The target is a 2'-5' RNA ligase family protein from Marinicaulis.

Target sequence: MTGHEGKRFNLFFALFPDQAAPDKIQALAAQLQNAHHLAGKPFVADRFHVSLQNLDRYECVPNEVVDSAGKAAAHLQQDSFDLTLDRAQSFSRGPGGCPLVLLPGDGVEALCEFHRNLGAALKREGLGRFAAFDFTPHLTLLYGDRLVEEHPVSPISWRVTEFSLVLSHVGQTRYDILGQWPLDEGAG

Starting nanobody, numbered sequentially rather than by an antibody scheme: QVQLVESGGGLVQPGGSLRLSCAASGSTSSINQNGWYRQAPGKQRELVAHIFPLGIITYADSVKGRFTISRDNAKNTVYLQMNSLKPEDTAVYYCNEYAFERGSSSGRLYPLSYSWGQGTQVTVSS

Folding the sequences together gives this model.
Amino acid sequence: MTGHEGKRFNLFFALFPDQAAPDKIQALAAQLQNAHHLAGKPFVADRFHVSLQNLDRYECVPNEVVDSAGKAAAHLQQDSFDLTLDRAQSFSRGPGGCPLVLLPGDGVEALCEFHRNLGAALKREGLGRFAAFDFTPHLTLLYGDRLVEEHPVSPISWRVTEFSLVLSHVGQTRYDILGQWPLDEGAG
Amino acid sequence: QVQLVESGGGLVQPGGSLRLSCAASGSTSSINQNGWYRQAPGKQRELVAHIFPLGIITYADSVKGRFTISRDNAKNTVYLQMNSLKPEDTAVYYCNEYAFERGSSSGRLYPLSYSWGQGTQVTVSS
Repeated sequence: MTGHEGKRFNLFFALFPDQAAPDKIQALAAQLQNAHHLAGKPFVADRFHVSLQNLDRYECVPNEVVDSAGKAAAHLQQDSFDLTLDRAQSFSRGPGGCPLVLLPGDGVEALCEFHRNLGAALKREGLGRFAAFDFTPHLTLLYGDRLVEEHPVSPISWRVTEFSLVLSHVGQTRYDILGQWPLDEGAG
Repeated sequence: QVQLVESGGGLVQPGGSLRLSCAASGSTSSINQNGWYRQAPGKQRELVAHIFPLGIITYADSVKGRFTISRDNAKNTVYLQMNSLKPEDTAVYYCNEYAFERGSSSGRLYPLSYSWGQGTQVTVSS
């Protein structure tokens, strides 16, 4: 075994929807749940997020990883950008069911650049093992009991002006925000 | 509006000590991310020390073991104790504060303010 047994904490960087977007996403999740007859419960609005970089699972709060991640974040220079989610689909069935997700349209190139820049910053701080993997940006709405084919949805947009280092308690709904950093004001 | 005022800078000989203070005024939150940064001539601003909202403390490698960040909540003041000072510590030192409120259901932090001080000069010279 590789030491995953007993791991209760997941550490990751994330963006949280802001402005009117969280409520719009909640309403859309309910609409899609109803339209597709899905059994899964939508997340509460404050839990919707787009993951940027996964920093693995742990038995205890990994202070050395948190320290290095915070240094990477503090020196990262990234302009603010607008992000629009405009398609829905399910990802493949996993242990919790079929994740129903929203996918980005406008802003996806800036989001992927952000992911790469954060990965490079993590590498400089000795966390390169987390930076070299595929990135499929998405926002999970719920875990359903059936697959939903990709289709358009009414667009939901917000301006991304900050990112967070998140510690989640596996199997619980609560996040602990360990740190948060603003993005630079971009061209208006 | 939160305003931050640094003090405690000055001229000191190598090996000496200084204590910087960052006093916050205005409406402040009990949930804060506080930091000290510095900028030497011709260089980019760099992190010196951070206190995260849950109390984890981070130091730049170049100052670890010599500098200590702390916070006095009763005085709304963050300190940077600088010992064993070297000429390469010469810079303008800035404090910042990212203040939050916590969401009732998720533990998510919602920004209230993001503030920088005006800076205080530290010069280490024989």

All structures and binding effects described here were computed, not measured.

## Mutant 1: S106G

The S106G substitution was predicted to reduce affinity for the target. Ser106, in the binder's CDR3, had rested against target Asp46 and shared a backbone hydrogen bond with target Tyr175. The mutant had no reliable pose, perhaps because glycine removed the side-chain contact and loosened the loop.

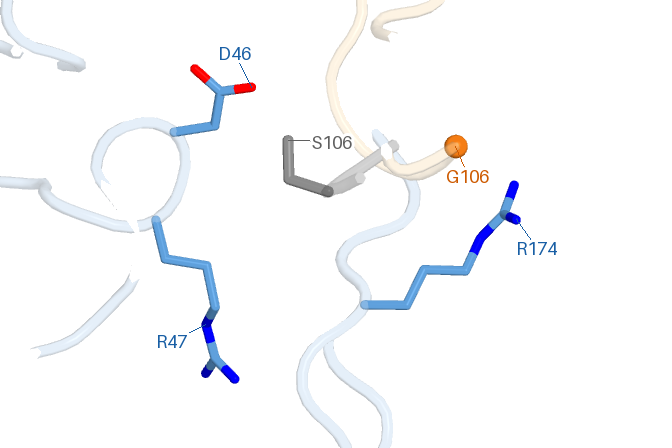
S106G overlaid on the earlier pose near target Asp46, Arg47 and Arg174, with the old side chain gray, the new one orange and target residues blue. The close-ups each come from a single predicted structure, whose polar contacts are dashed; only those that persist from model to model count as bonds in the text.

## Mutant 2: S106H

S106H was annotated as affinity-reducing in the prediction. Histidine also gave an uncertain pose. Since both shrinking and enlarging the side chain hurt, the spot beside target Asp46 may suit something small and polar.

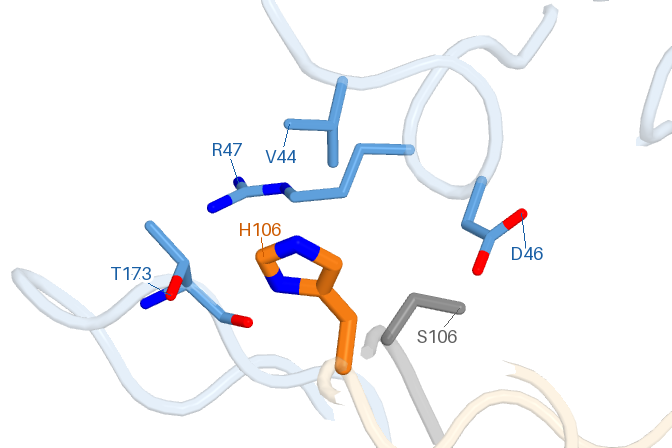
S106H with target Val44, Asp46, Arg47 and Thr173.

## Mutant 3: R102D

Modeled next was R102D, which appeared to enhance binding, and the mutant became the incumbent. Neither residue at this CDR3 position touched the target steadily. Elsewhere, binder Leu109 gained side-chain contact and a backbone hydrogen bond with target Gln180, while binder Ser106 lost its bond to target Tyr175. The charge reversal may have acted indirectly, by resettling the loop.

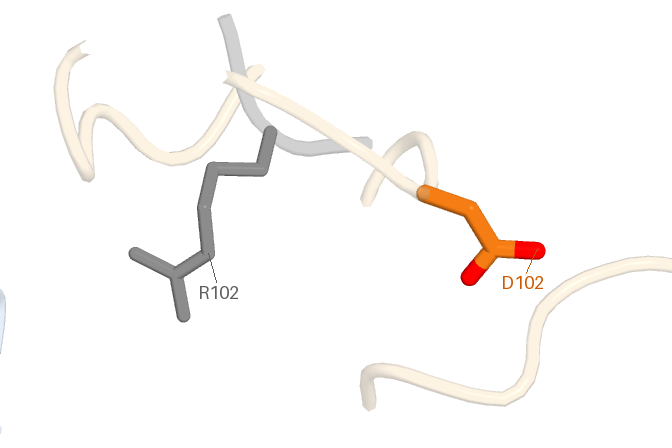
R102D, with the old binder overlaid on the new pose and no target residue close enough to draw.

## Mutant 4: Y98Q+D102E

With Y98Q+D102E, predicted association deteriorated sharply. The binder's CDR3 Tyr98 had lain against the target strand at Gln180, Trp181 and Pro182, whereas Asp102 had no steady partner. No dependable pose emerged. Losing the aromatic ring was the likelier cause, though the mutations were not separated.

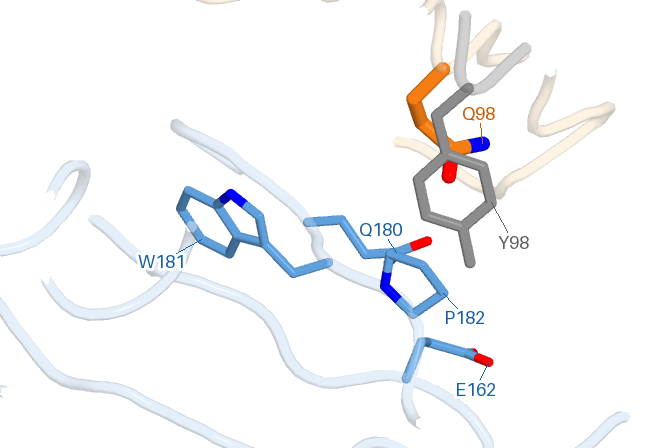
Y98Q with target Glu162, Gln180, Trp181 and Pro182.

## Mutant 5: S105G

With S105G, predicted binding suffered badly. Binder Ser105 had no persistent target contact, and the mutant could not be placed reliably, so contacts did not explain the result. Added flexibility in CDR3 was one possibility.

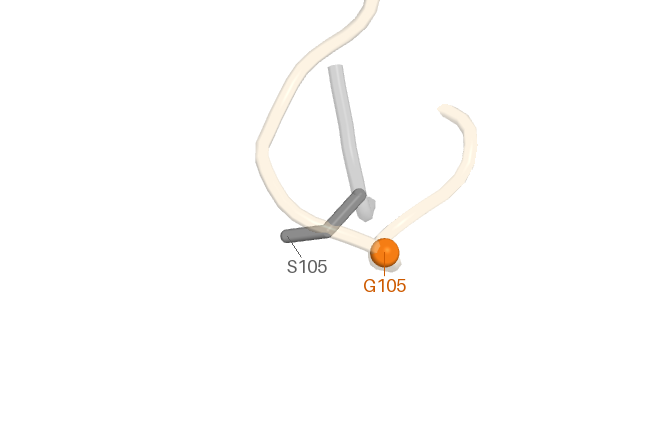
S105G, with no target residue close enough to draw.

## Mutant 6: Y114I

The Y114I substitution greatly reduced predicted affinity. The binder's CDR3 Tyr114 had leaned on target Pro182, and isoleucine left the pose unresolved. Aromatic faces pair well with proline rings, an interaction that a branched aliphatic side chain probably could not reproduce.

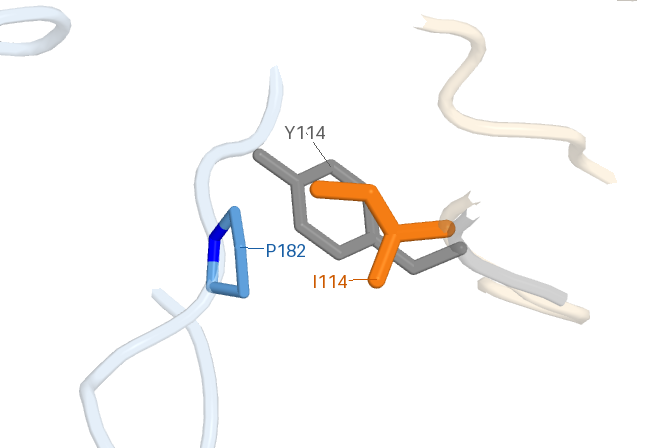
Y114I with target Pro182.

## Mutant 7: Y98R

The computed annotation for Y98R was strongly affinity-reducing. Binder Tyr98's contacts with target Gln180, Trp181 and Pro182 gave way to an uncertain pose. Arginine offered length and charge where a broad, rigid ring seemed to be needed.

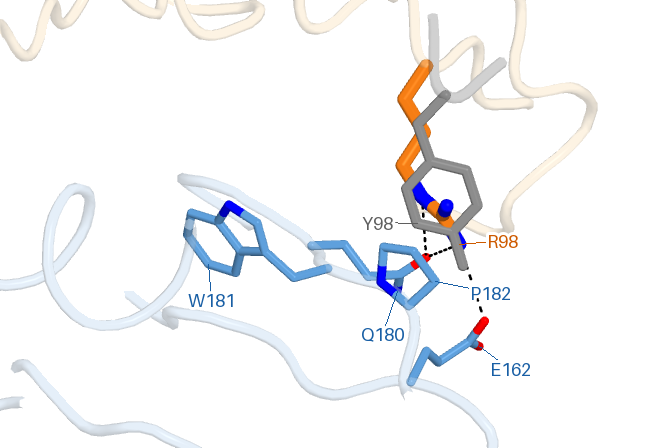
Y98R with target Glu162, Gln180, Trp181 and Pro182.

## Mutant 8: P53D

When P53D was modeled, it appeared to impair binding severely. Pro53, in the binder's CDR2, had only grazed target Leu178, yet the mutant had no credible pose. Aspartate may have relaxed a loop shaped by proline, or brought charge too near a nonpolar surface.

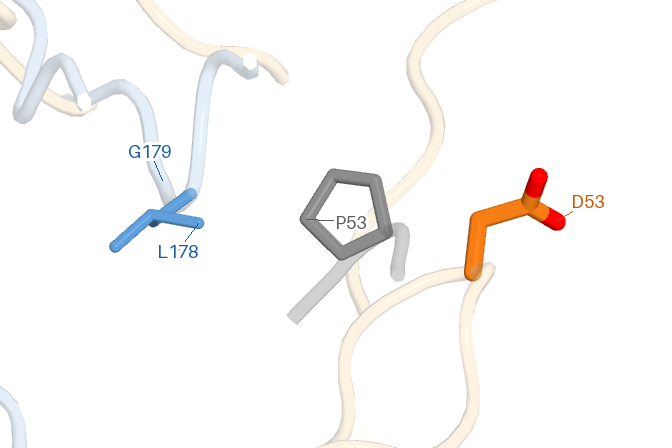
P53D overlaid on the earlier pose near target Leu178 and Gly179.

## Mutant 9: F52E+I57Y

With F52E+I57Y, the modeled association deteriorated greatly. In CDR2, binder Phe52 had covered target Leu178, Gly179 and Trp181, while binder Ile57 merely brushed target Asp67. The mutant's placement was unreliable. Burying a carboxylate against that hydrophobic patch would be costly, but the tyrosine could also have contributed.

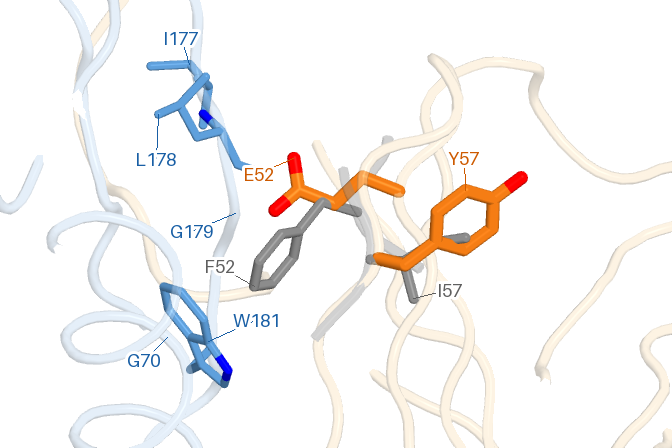
F52E+I57Y overlaid on the earlier pose near target Gly70, Ile177, Leu178, Gly179 and Trp181.

## Mutant 10: R108W

Binding was expected to suffer heavily from R108W. In the incumbent, the binder's CDR3 Arg108 lay against target Phe16 and Asp46; tryptophan yielded no trustworthy pose. Arginine can offer a flat face to an aromatic ring and positive charge to an acid, and the bulkier, neutral indole probably could not serve both neighbors.

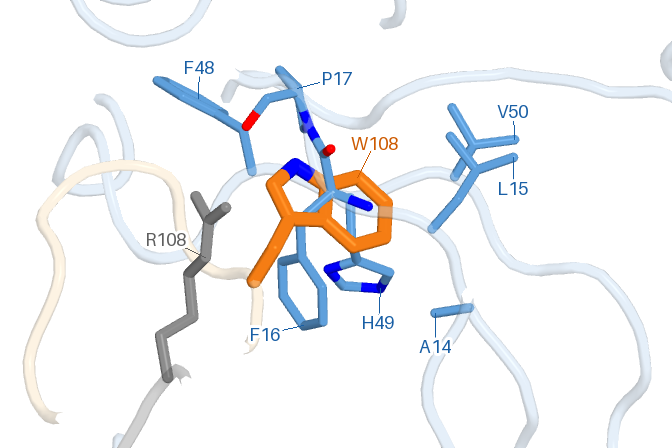
R108W overlaid on the earlier pose near target Ala14, Leu15, Phe16, Pro17, Phe48, His49 and Val50.

## Mutant 11: H50L+F52L

The H50L+F52L substitutions greatly enhanced predicted affinity, making this mutant the incumbent. In CDR2, binder His50 had lightly touched target Ala74 and Trp181, and Leu50 lightly touched target Gly70 and Trp181. Binder Leu52 kept phenylalanine's contacts with target Leu178 and Trp181 but not Gly179.

Since the contacts did not expand, the gain may have reflected a better nonpolar fit between the target's helix and strand, or the removal of a polar histidine. Neither mutation could be credited alone.

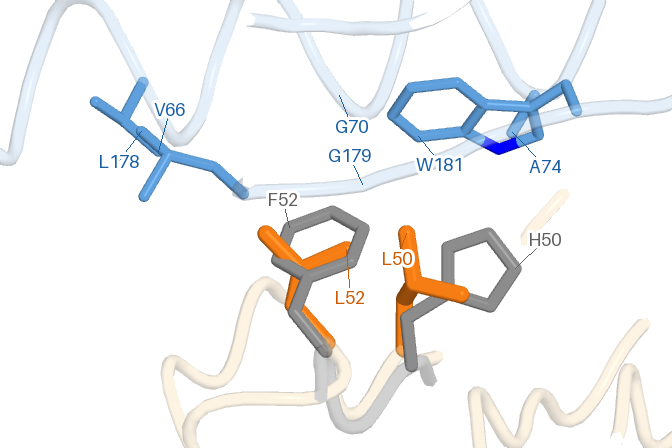
H50L+F52L with target Val66, Gly70, Ala74, Leu178, Gly179 and Trp181.

## Mutant 12: F100L+L109I

F100L+L109I was annotated as strongly affinity-reducing in the prediction. In CDR3, binder Phe100 had rested on target Gln180, and binder Leu109 had met target Ile177 and Gln180, hydrogen-bonding to the latter through its backbone. The mutant had no convincing pose. Both mutations preserved hydrophobicity, suggesting that shape mattered at one or both positions.

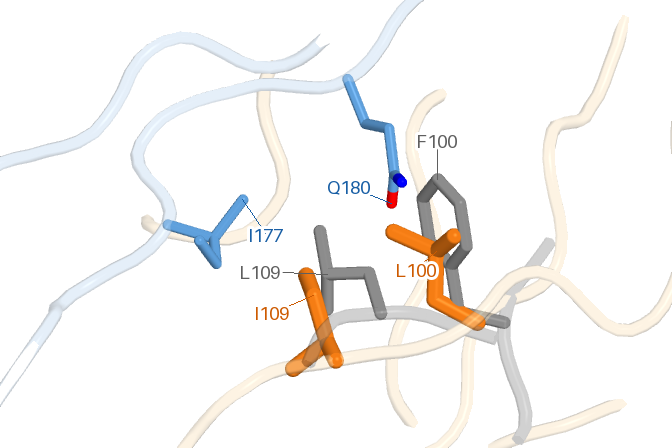
F100L+L109I with target Ile177 and Gln180.

## Mutant 13: I56F+Y98R

The model of I56F+Y98R indicated impaired binding. In CDR2, binder Phe56 kept isoleucine's contact with target Val66 and also reached Val61 and Leu178. Binder Arg98 hydrogen-bonded to target Gln180 and still lay against it and Pro182, but lost tyrosine's contact with Trp181. Binder Leu109 also lost its packing against target Gln180.

The new contacts apparently did not repay these losses. Y98R had already hurt on an earlier incumbent, making it the likelier cause; I56F was never tested alone.

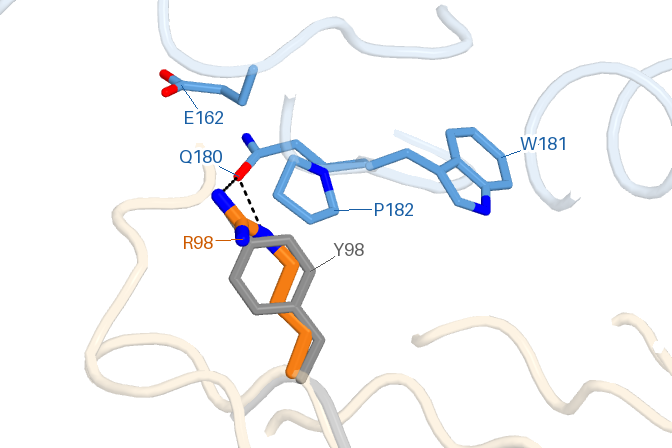
Y98R with target Glu162, Gln180, Trp181 and Pro182.

## Mutant 14: T58I

With T58I, predicted association improved, and the mutant became the incumbent. The binder's CDR2 Thr58 had hydrogen-bonded to Asp67 and rested against Asp67 and Lys71 on the target helix. Isoleucine gave up the bond, kept that packing and added target Gly70. Elsewhere, binder Leu47 lost its packing against target His75, and binder Leu52 against target Trp181.

Glycine leaves room on a helix face, and filling it with a nonpolar group plausibly outweighed a hydrogen bond for which water could compete.

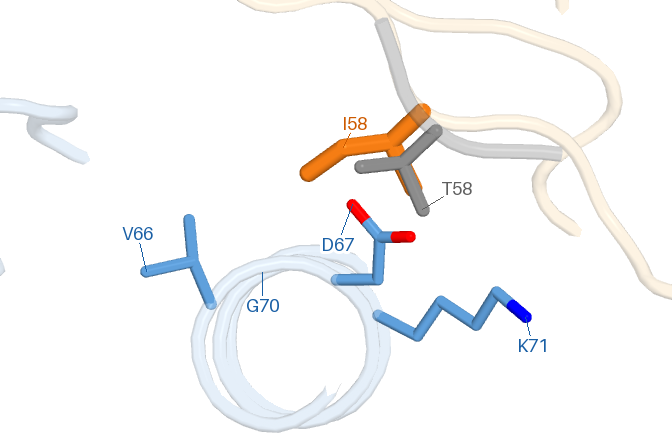
T58I with target Val66, Asp67, Gly70 and Lys71.

## Mutant 15: Y98V

Under Y98V, computed binding suffered greatly. Where binder Tyr98 had spanned target Gln180, Trp181 and Pro182, valine only skimmed Gln180, apparently too short to cover the strand.

Other contacts shifted too. Binder Ser106 traded packing against target Asp46 for a hydrogen bond, and binder Arg108 bonded to the target backbone at Asp46 instead of Pro17. Binder Leu47 regained its packing against target His75, while binder Ile58 lost target Gly70. The gains evidently did not make up for the losses.

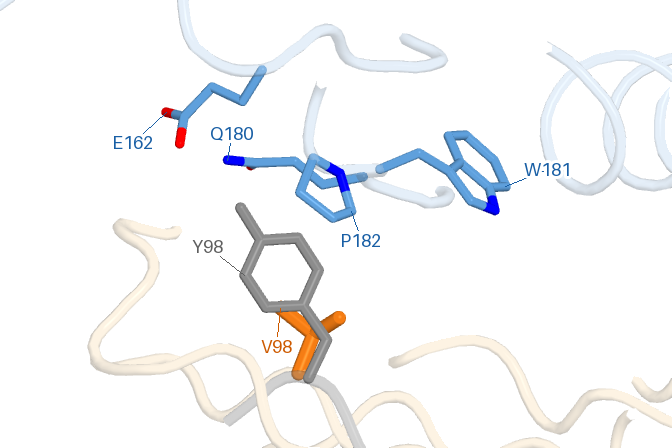
Y98V with target Glu162, Gln180, Trp181 and Pro182.

## Mutant 16: F100D

The F100D substitution was predicted to reduce affinity sharply. Binder Phe100 had lain against target Gln180, and aspartate left the pose in doubt. Together with the earlier leucine-containing mutant, this hinted that a flat ring suited the glutamine better than a smaller side chain.

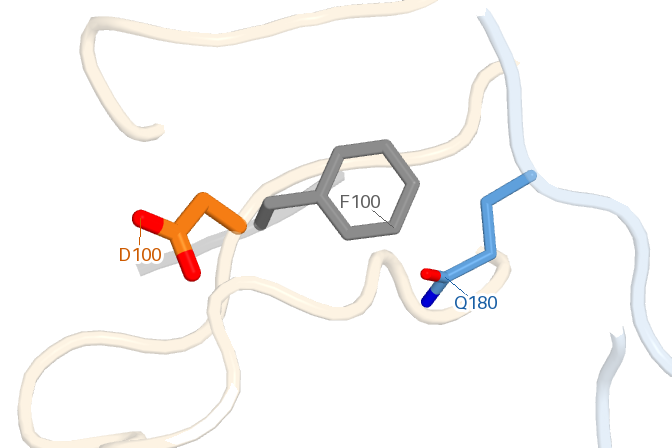
F100D overlaid on the earlier pose near target Gln180.

## Mutant 17: Y114E

The predicted annotation for Y114E was strongly affinity-reducing. With binder Tyr114's ring gone from target Pro182, no reliable pose was found. Nearby target Glu185 might have repelled glutamate, but neutral isoleucine had also hurt greatly, so loss of the ring was the simpler explanation.

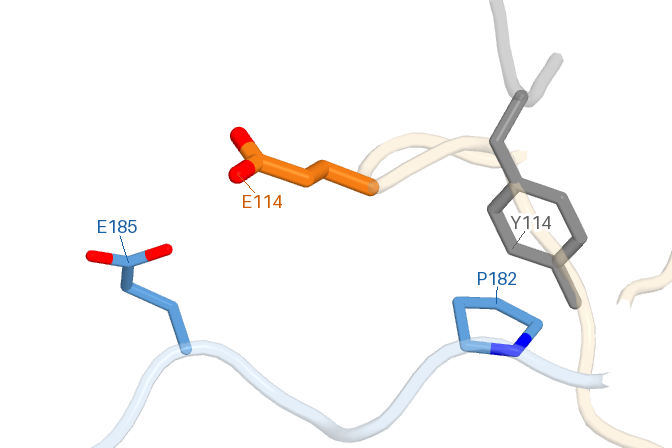
Y114E with target Pro182 and Glu185.

## The final design and the target's preferences

The best design was mutant 14, carrying H50L+F52L+T58I+R102D. It was predicted to bind far better than the starting nanobody, with a confidently modeled interface.

Final sequence: QVQLVESGGGLVQPGGSLRLSCAASGSTSSINQNGWYRQAPGKQRELVALILPLGIIIYADSVKGRFTISRDNAKNTVYLQMNSLKPEDTAVYYCNEYAFEDGSSSGRLYPLSYSWGQGTQVTVSS

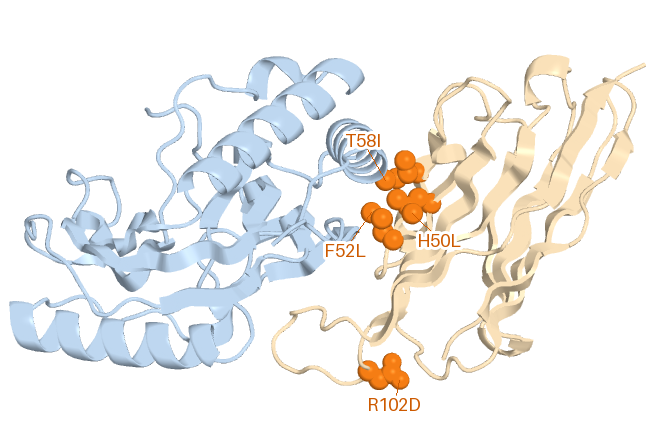
The final complex, with the target pale blue, the binder pale orange and side chains that differ from the start as orange spheres.

Along the target strand from Gln180 to Pro182, the predictions favored aromatic rings at binder positions 98 and 114, and probably 100. Leu109 supported these by meeting target Ile177 and Gln180. Near target Phe16, Pro17 and Asp46, they favored the binder's Arg108 and small, polar Ser106.

Toward target Leu178 and the helix around Gly70, they favored aliphatic side chains: binder Leu50 and Leu52 as a pair, and Ile58. The hydrogen bond from binder Gln33 to the backbone of target Gln180, and the salt bridge from binder Asp61 to target Lys71, persisted but were never tested.

The predictions argued against replacing the CDR3 rings, putting acids at binder position 53 or probably 52, adding bulk at 106 or 108, and introducing glycine at 105 or 106. They also favored aspartate over arginine at binder position 102, showing that a residue without steady target contact could still matter.